# A nanobody on a HigA-family antidote protein, one change at a time

The target is an addiction module antidote protein of the HigA family, and the sequence shown may be one domain of it. The binder is a nanobody. Residues are numbered sequentially along each chain.

Target: MLVPPGEVLLEEFLRPMAISQYRLAQAIDVPESRINAIVKGQRAITADTDLRLCRFFGLSEGFWLRMQTSHDLKLTKQALASVLPAIKPLQQI

Starting design: EVQLVESGGGLVQAGGSLRLSCVASGIDIDNGPLAWYRQPPGNERDWVATILPKMTFYADSVKGRFTVSRDNAKNTLYLQMNSLEPEDTATYYCWDILNQIWGQGTLVTVSS

Every structure and every effect on binding described here is computed, not measured.

## Position 98 and the CDR1 proline

Begin with a single change in CDR3, L98->F. This variant shows essentially unchanged predicted binding, so the starting design stays the running best. Binder L98 packs against target F63 and M67; F98 keeps both and adds target R66. Meanwhile binder Q100 loses its packing on target L2 and its side-chain hydrogen bond to the backbone of target V3. The larger aromatic ring reaches more of the target, and the loss at Q100 may offset that gain.

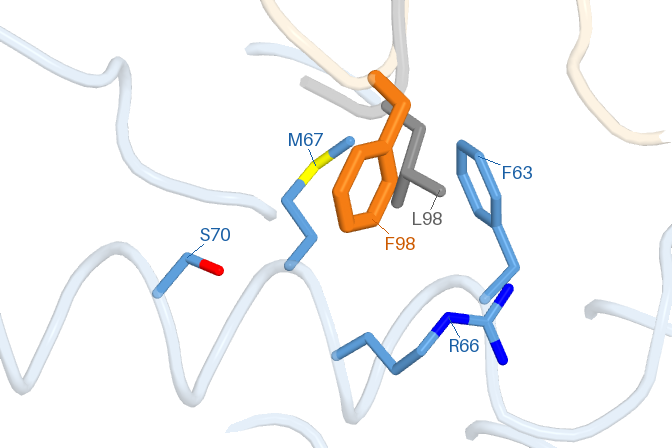
L98->F near target F63, R66, M67 and S70, with the old side chain in gray, the new one in orange and the target's residues in blue. Dashes in these pictures mark polar contacts in a single prediction; the description keeps to bonds found in a majority of the models.

Next, P33->Q + L98->D changes CDR1 and CDR3 at once. When you put this pair into the binder, predicted affinity for the target falls sharply, and the running best is kept. In that design, binder P33 rests on target F13, L59 and F63, while L98 covers F63 and M67. The model finds no reliable placement for the variant, so its new contacts can't be read. A polar and a charged side chain probably suit these greasy surfaces poorly, but the pair doesn't show which change matters more.

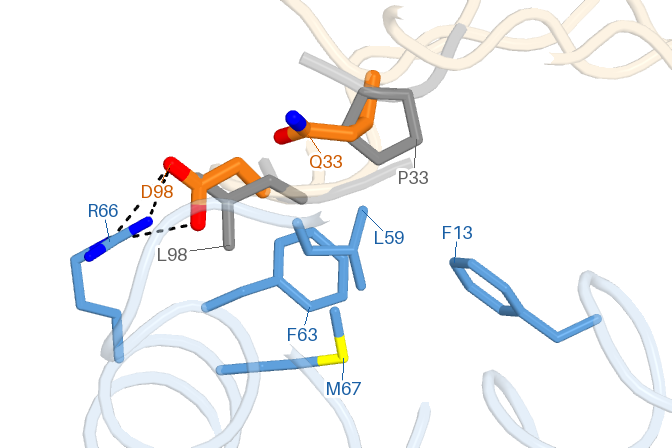
P33->Q and L98->D beside target F13, L59, F63, R66 and M67.

## CDR2 and glutamine 100

Now take two neighbors in CDR2, L52->I + P53->L. Per the run, this pair appears to compromise predicted binding severely, and it is not carried forward. Binder L52 packs on target F13, and P53 makes only marginal contact with target G58 and L59. All the side chains involved are hydrophobic, and the variant's pose is too uncertain to interpret, so the contacts leave the size of the drop unexplained.

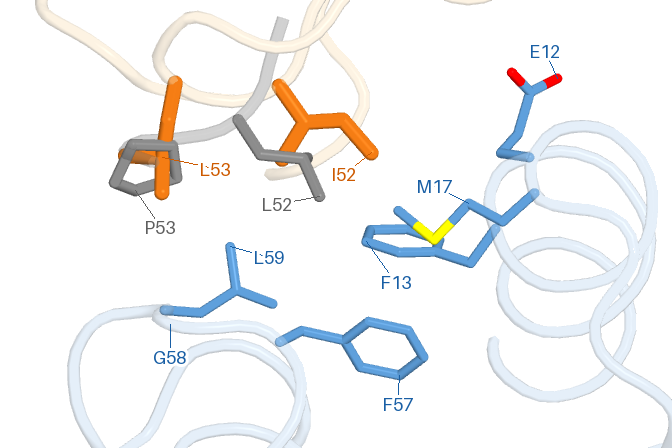
L52->I and P53->L near target E12, F13, M17, F57, G58 and L59.

Q100->V is a single change in CDR3. For the binder in complex with the target, it is predicted to be a strongly affinity-reducing change, and Q100 stays. Binder Q100 packs on target L2 and V3, and its side chain hydrogen-bonds to the backbone of V3. Valine's side chain can't form a hydrogen bond, which likely contributes to the loss, though no dependable pose exists to confirm it.

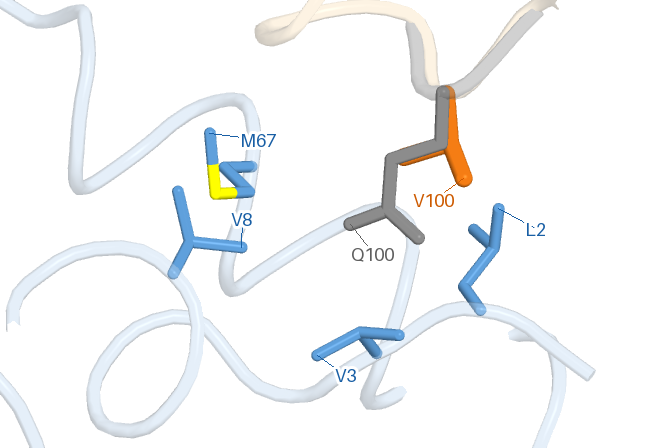
Q100->V, laid onto the earlier design's pose, near target L2, V3, V8 and M67.

## Along CDR3

W95->N replaces a large aromatic residue with a small polar one. Upon this change, the complex is predicted to form more readily, so N95 joins the running best. Yet both W95 and N95 only graze target E12. Elsewhere, binder L52 trades target F13 for target F57, T50 gains M17 and P53 gains G58. Those three gained contacts also appear with L98->F in the starting design, where predicted binding holds level, so they don't account for the improvement. Its cause stays open.

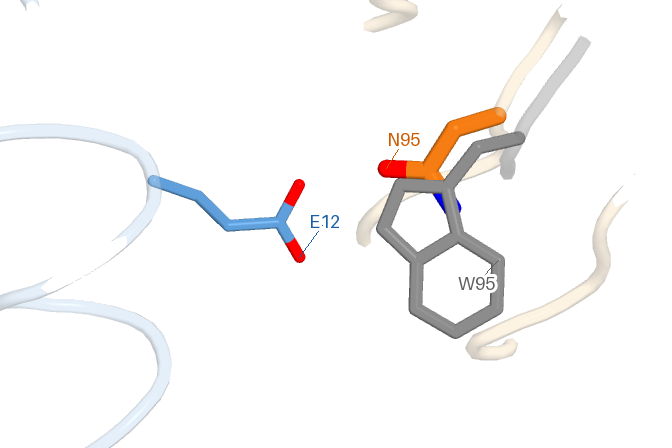
W95->N beside target E12.

P53->Y + I97->L pairs a CDR2 change with a CDR3 change. This variant shows far poorer predicted binding, and the running best is unchanged. There, binder P53 packs on target G58, and I97 packs on target E12 and F13. The I97->L half is conservative, swapping one hydrophobic side chain for another of the same size, while P53->Y adds considerable bulk. Without a trustworthy pose, the contacts can't say which half does the damage.

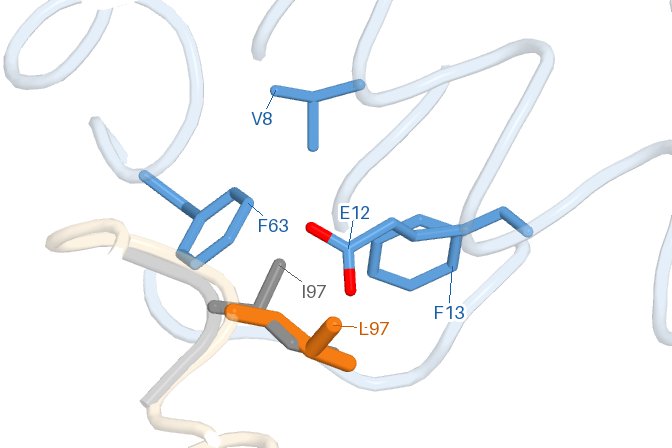
I97->L, laid onto the earlier design's pose, near target V8, E12, F13 and F63.

L98->I + N99->T alters adjacent CDR3 residues. When you put both into the binder, predicted affinity drops steeply, and neither is kept. Binder L98 packs on target F63 and M67, whereas N99 has only a fleeting contact with target L2. Isoleucine is as hydrophobic as leucine but differently shaped, so shape may matter here; the unsettled pose leaves that as a guess.

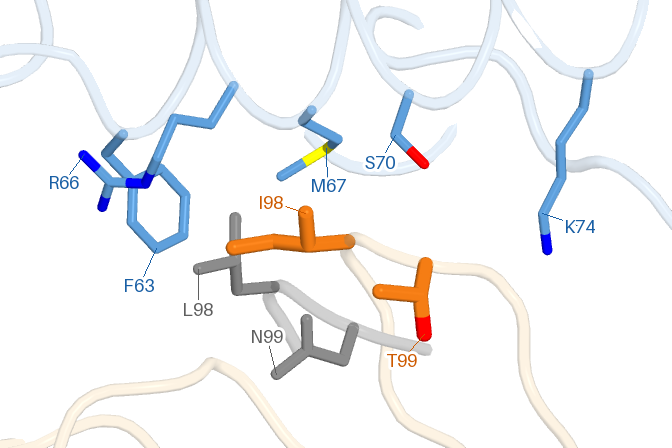
L98->I and N99->T near target F63, R66, M67, S70 and K74.

L98->P + N99->F tests the same two positions. Per the run, it appears to compromise predicted binding heavily, and L98 and N99 remain. The contacts at stake are again L98 on target F63 and M67, with N99 near L2. Proline is more rigid and offers less side chain to cover that surface, a plausible handicap. The model gives no firm placement, and the effect of F99 can't be separated out.

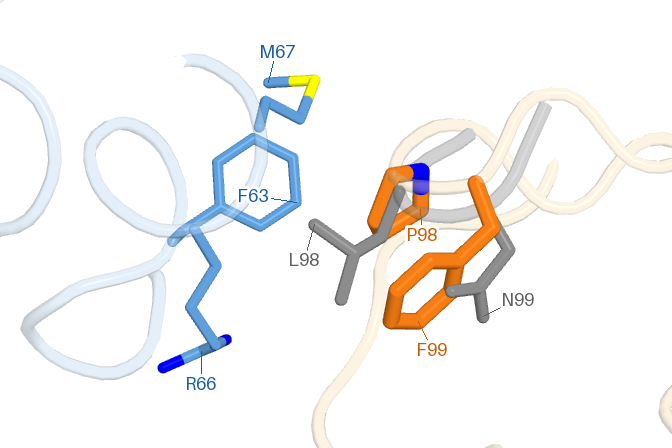
L98->P and N99->F near target F63, R66 and M67.

## Positions 57 and 98

F57->Y + L98->F joins a CDR2 change to a CDR3 change. For the binder in complex with the target, this pair is a predicted affinity-enhancing change, and both residues enter the running best. Binder Y57 keeps the packing of F57 on target M17, and its side chain adds a hydrogen bond to the backbone of target F57. Binder F98 holds target F63 and M67 and gains R66. Nearby, W47 picks up M17 and L52 picks up F13 and G58, while P33 loses F13, T50 loses M17 and P53 loses G58. Tyrosine's added hydroxyl, which makes the new hydrogen bond possible, may help. L98->F alone is roughly neutral in the starting design, but that background has W95, so the credit can't be assigned cleanly.

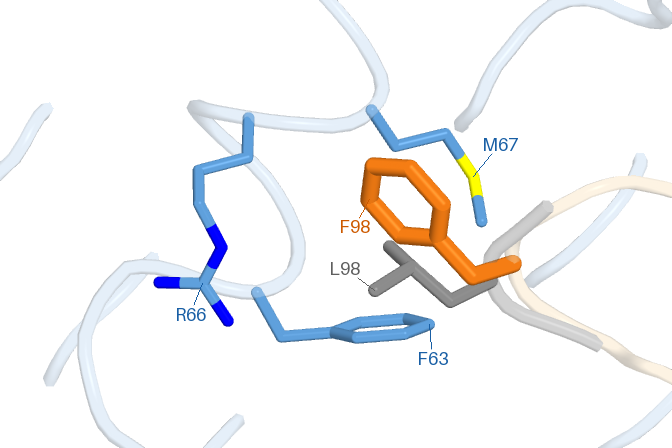
L98->F near target F63, R66 and M67.

Y57->R + F98->A alters both positions again. Upon this pair of changes, the complex is predicted to form much less readily, and Y57 and F98 stay. At risk are Y57's packing on target M17 with its hydrogen bond to the F57 backbone, and F98's packing on target F63, R66 and M67. Alanine is far too small to cover what phenylalanine covers, and arginine brings a charge to a largely hydrophobic spot. Either could hurt; the pose is too unsure to tell.

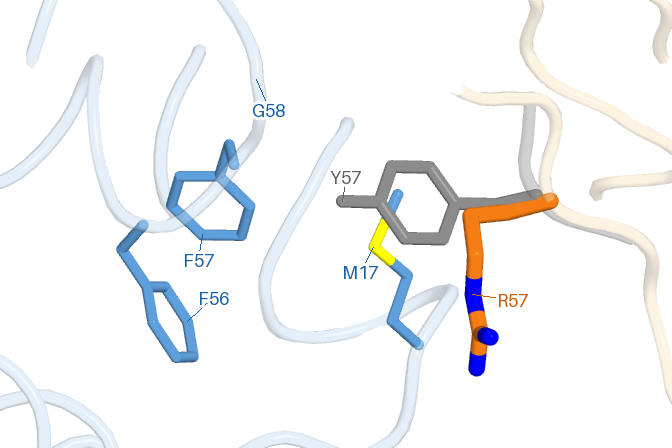
Y57->R, laid onto the earlier design's pose, near target M17, F56, F57 and G58.

## Two CDR1 positions

D30->E + G32->A makes two small changes in CDR1. The variant shows better predicted binding, and both changes are carried forward. Neither position has a steady contact with the target, before or after. Glutamate keeps the negative charge of aspartate, and alanine adds just a methyl group to glycine. Any benefit is presumably indirect, and the contacts don't reveal it or divide it between the two.

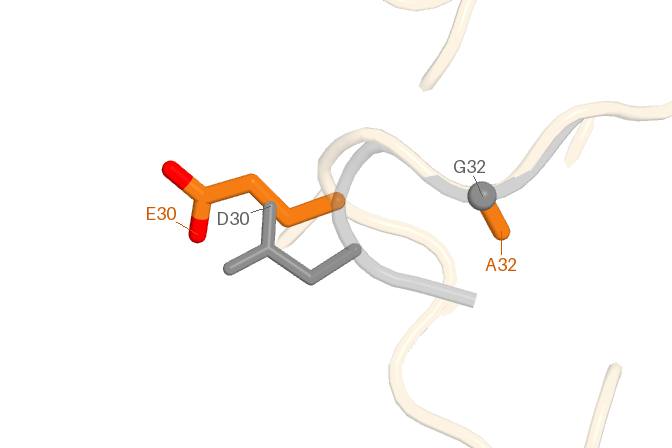
D30->E and G32->A, with no target residue close enough to be drawn.

## CDR2 and CDR3 side by side

Y57->F + F98->L returns both positions to their starting residues, now alongside N95, E30 and A32. When you put this pair into the binder, predicted affinity falls a long way, and the running best holds. Binder F57 packs on target F13 and M17 but loses target F57 and the hydrogen bond to its backbone. Binder L98 keeps F63 and M67, loses R66, and gains a hydrogen bond from its own backbone to target S70. The whole pose shifts: W47 loses M17, and L52 loses G58 and L59. Phenylalanine has no hydroxyl to restore the lost bond, which may be part of the cost.

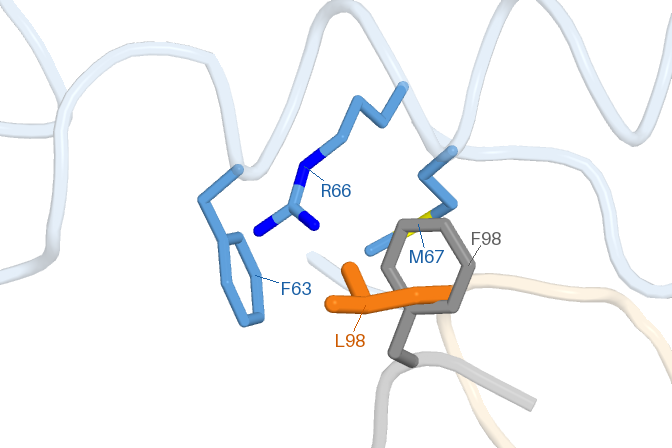
F98->L near target F63, R66 and M67.

L52->Y stands alone in CDR2. Per the run, it appears to compromise predicted binding badly, so L52 stays. Binder L52 packs on target F13, F57, G58 and L59; Y52 keeps F13 and L59, gains M17, and loses F57 and G58. Its neighbors suffer too: P53 lets go of L59, and K54 loses both its packing on G58 and a backbone-to-backbone hydrogen bond with it. The bulkier ring probably disturbs this closely packed stretch.

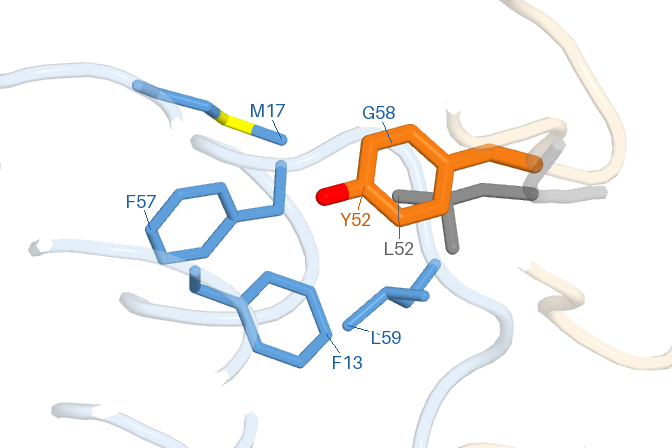
L52->Y near target F13, M17, F57, G58 and L59.

Y57->W + F98->M changes both loops. For the binder in complex with the target, it is predicted to be a strongly affinity-reducing change, and it is set aside. Binder M98 retains F98's packing on target F63, R66 and M67. Binder W57 keeps M17 but loses target F57 and the hydrogen bond to its backbone. T50 gains M17, while W47 loses it and L52 loses G58 and L59. Most visible losses lie around CDR2, perhaps because tryptophan is bulkier, though M98 may contribute as well.

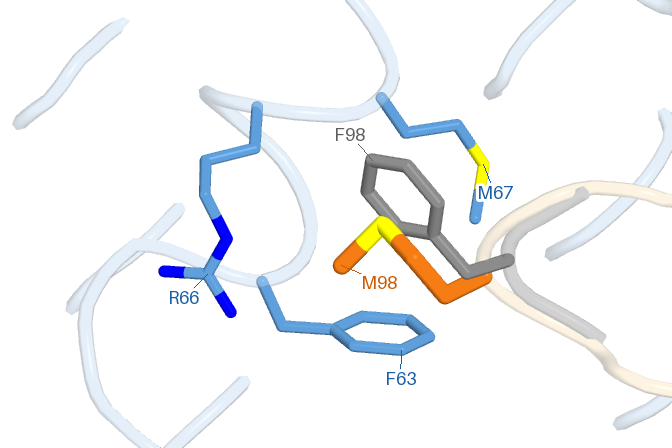
F98->M near target F63, R66 and M67.

F98->D isolates position 98. Upon this change, the complex is predicted to form less readily, a plain loss rather than a drastic one, and F98 remains. Binder D98 still packs on target F63 but gives up R66 and M67. A small charged side chain is likely a poor replacement for a large hydrophobic one on this surface.

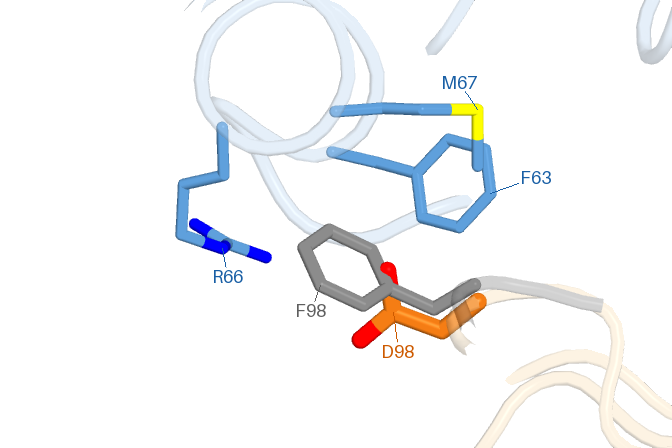
F98->D near target F63, R66 and M67.

F98->Y + Q100->K reaches two CDR3 positions. The variant shows much poorer predicted binding, and neither change is kept. Binder Y98 keeps target F63 and M67 but loses R66. In the running best, Q100 packs on target M1, V3 and V8 and hydrogen-bonds to E12; K100 keeps only V3 and forms a salt bridge with E12. T50 gains M17 and L52 loses G58. The opposite charges of lysine and E12 attract, but that evidently doesn't make up for the rest of the pair's effects.

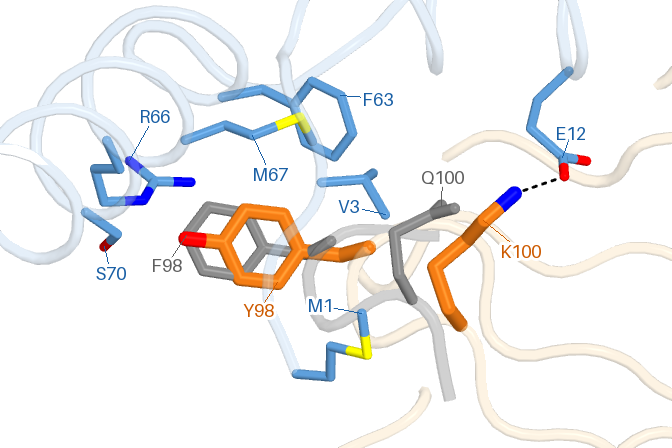
F98->Y and Q100->K near target M1, V3, E12, F63, R66, M67 and S70.

F98->I is again a single change. When you put it into the binder, predicted affinity falls severely, and F98 stays. Binder I98 packs on target F63 and R66 but loses M67, while its backbone hydrogen-bonds to target S70. The pose shifts: R45 gains M1, W47 swaps M17 for E12, and T50 hydrogen-bonds to E12, while P33 loses L59 and L52 loses target F57. Isoleucine is smaller and not aromatic, so it probably fills this site less well.

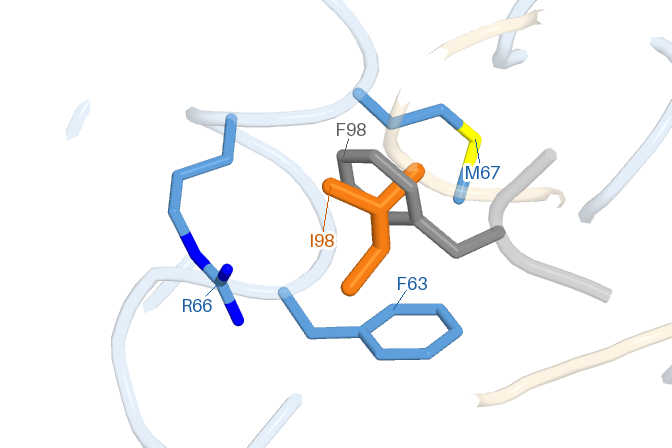
F98->I near target F63, R66 and M67.

Y57->I + F98->L replaces both aromatics with aliphatic residues. Per the run, it appears to compromise predicted binding greatly, and the running best stands. Binder L98 still packs on target F63, R66 and M67. Binder I57 keeps M17 but loses target F57 and the hydrogen bond to its backbone, which isoleucine's side chain can't make. The pose shifts again, with W47 losing M17 and L52 losing F57 and G58.

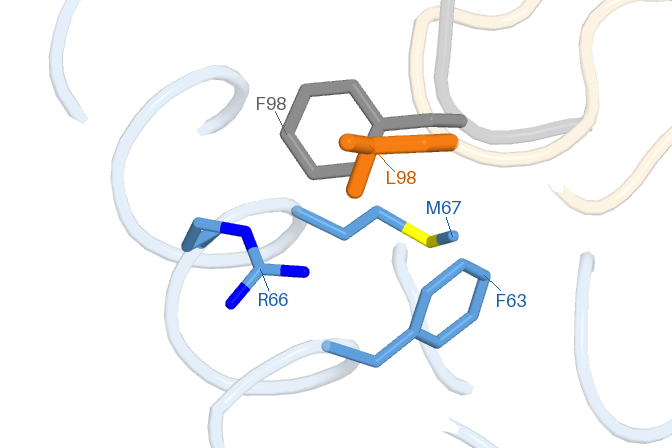
F98->L near target F63, R66 and M67.

## The finished interface

The overall best design carries D30->E, G32->A, F57->Y, W95->N and L98->F, and its predicted binding is far better than that of the starting design.

Final design: EVQLVESGGGLVQAGGSLRLSCVASGIDIENAPLAWYRQPPGNERDWVATILPKMTYYADSVKGRFTVSRDNAKNTLYLQMNSLEPEDTATYYCNDIFNQIWGQGTLVTVSS

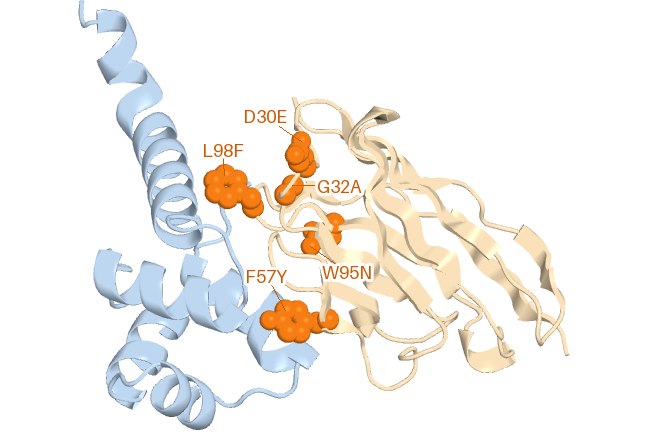
The whole final complex, with the target in pale blue, the binder in pale orange and the side chains that differ from the start as orange spheres.

## What this target wants from a binder

The predictions favor a mostly hydrophobic binder surface against target F13, M17, F57, L59, F63 and M67, with a few well-placed polar groups.

At position 98, they favor phenylalanine, which packs on F63, R66 and M67. Isoleucine and aspartate each lose ground there as single changes. Retaining those three contacts isn't enough by itself, as the variants carrying M98 or L98 show, though position 57 changes in them too.

At position 57, the predictions favor tyrosine, which combines packing on M17 and F57 with a side-chain hydrogen bond to the F57 backbone. Phenylalanine, tryptophan, isoleucine and arginine all appear in much poorer variants, but always with a change at 98, so this lesson is less certain.

Position 52 favors leucine; tyrosine alone is costly, and isoleucine fares badly alongside P53->L. Position 100 favors glutamine, which can both pack near the target's first residues and hydrogen-bond. Valine alone is costly, and lysine fails to help in its pair despite the salt bridge with E12.

P33 and I97 also pack on the target, and the pairs that alter them do poorly, so keeping both is the cautious choice. Y37, which hydrogen-bonds to E12, and W47, which packs on P16 and M17, are never changed, so their importance is inferred from contacts alone.

Finally, N95 is favored over tryptophan, and E30 with A32 over the original pair, without a contact-based explanation. What to avoid is clearer: charge or lost bulk at 98, extra bulk at 52, and a side chain at 100 that can't hydrogen-bond.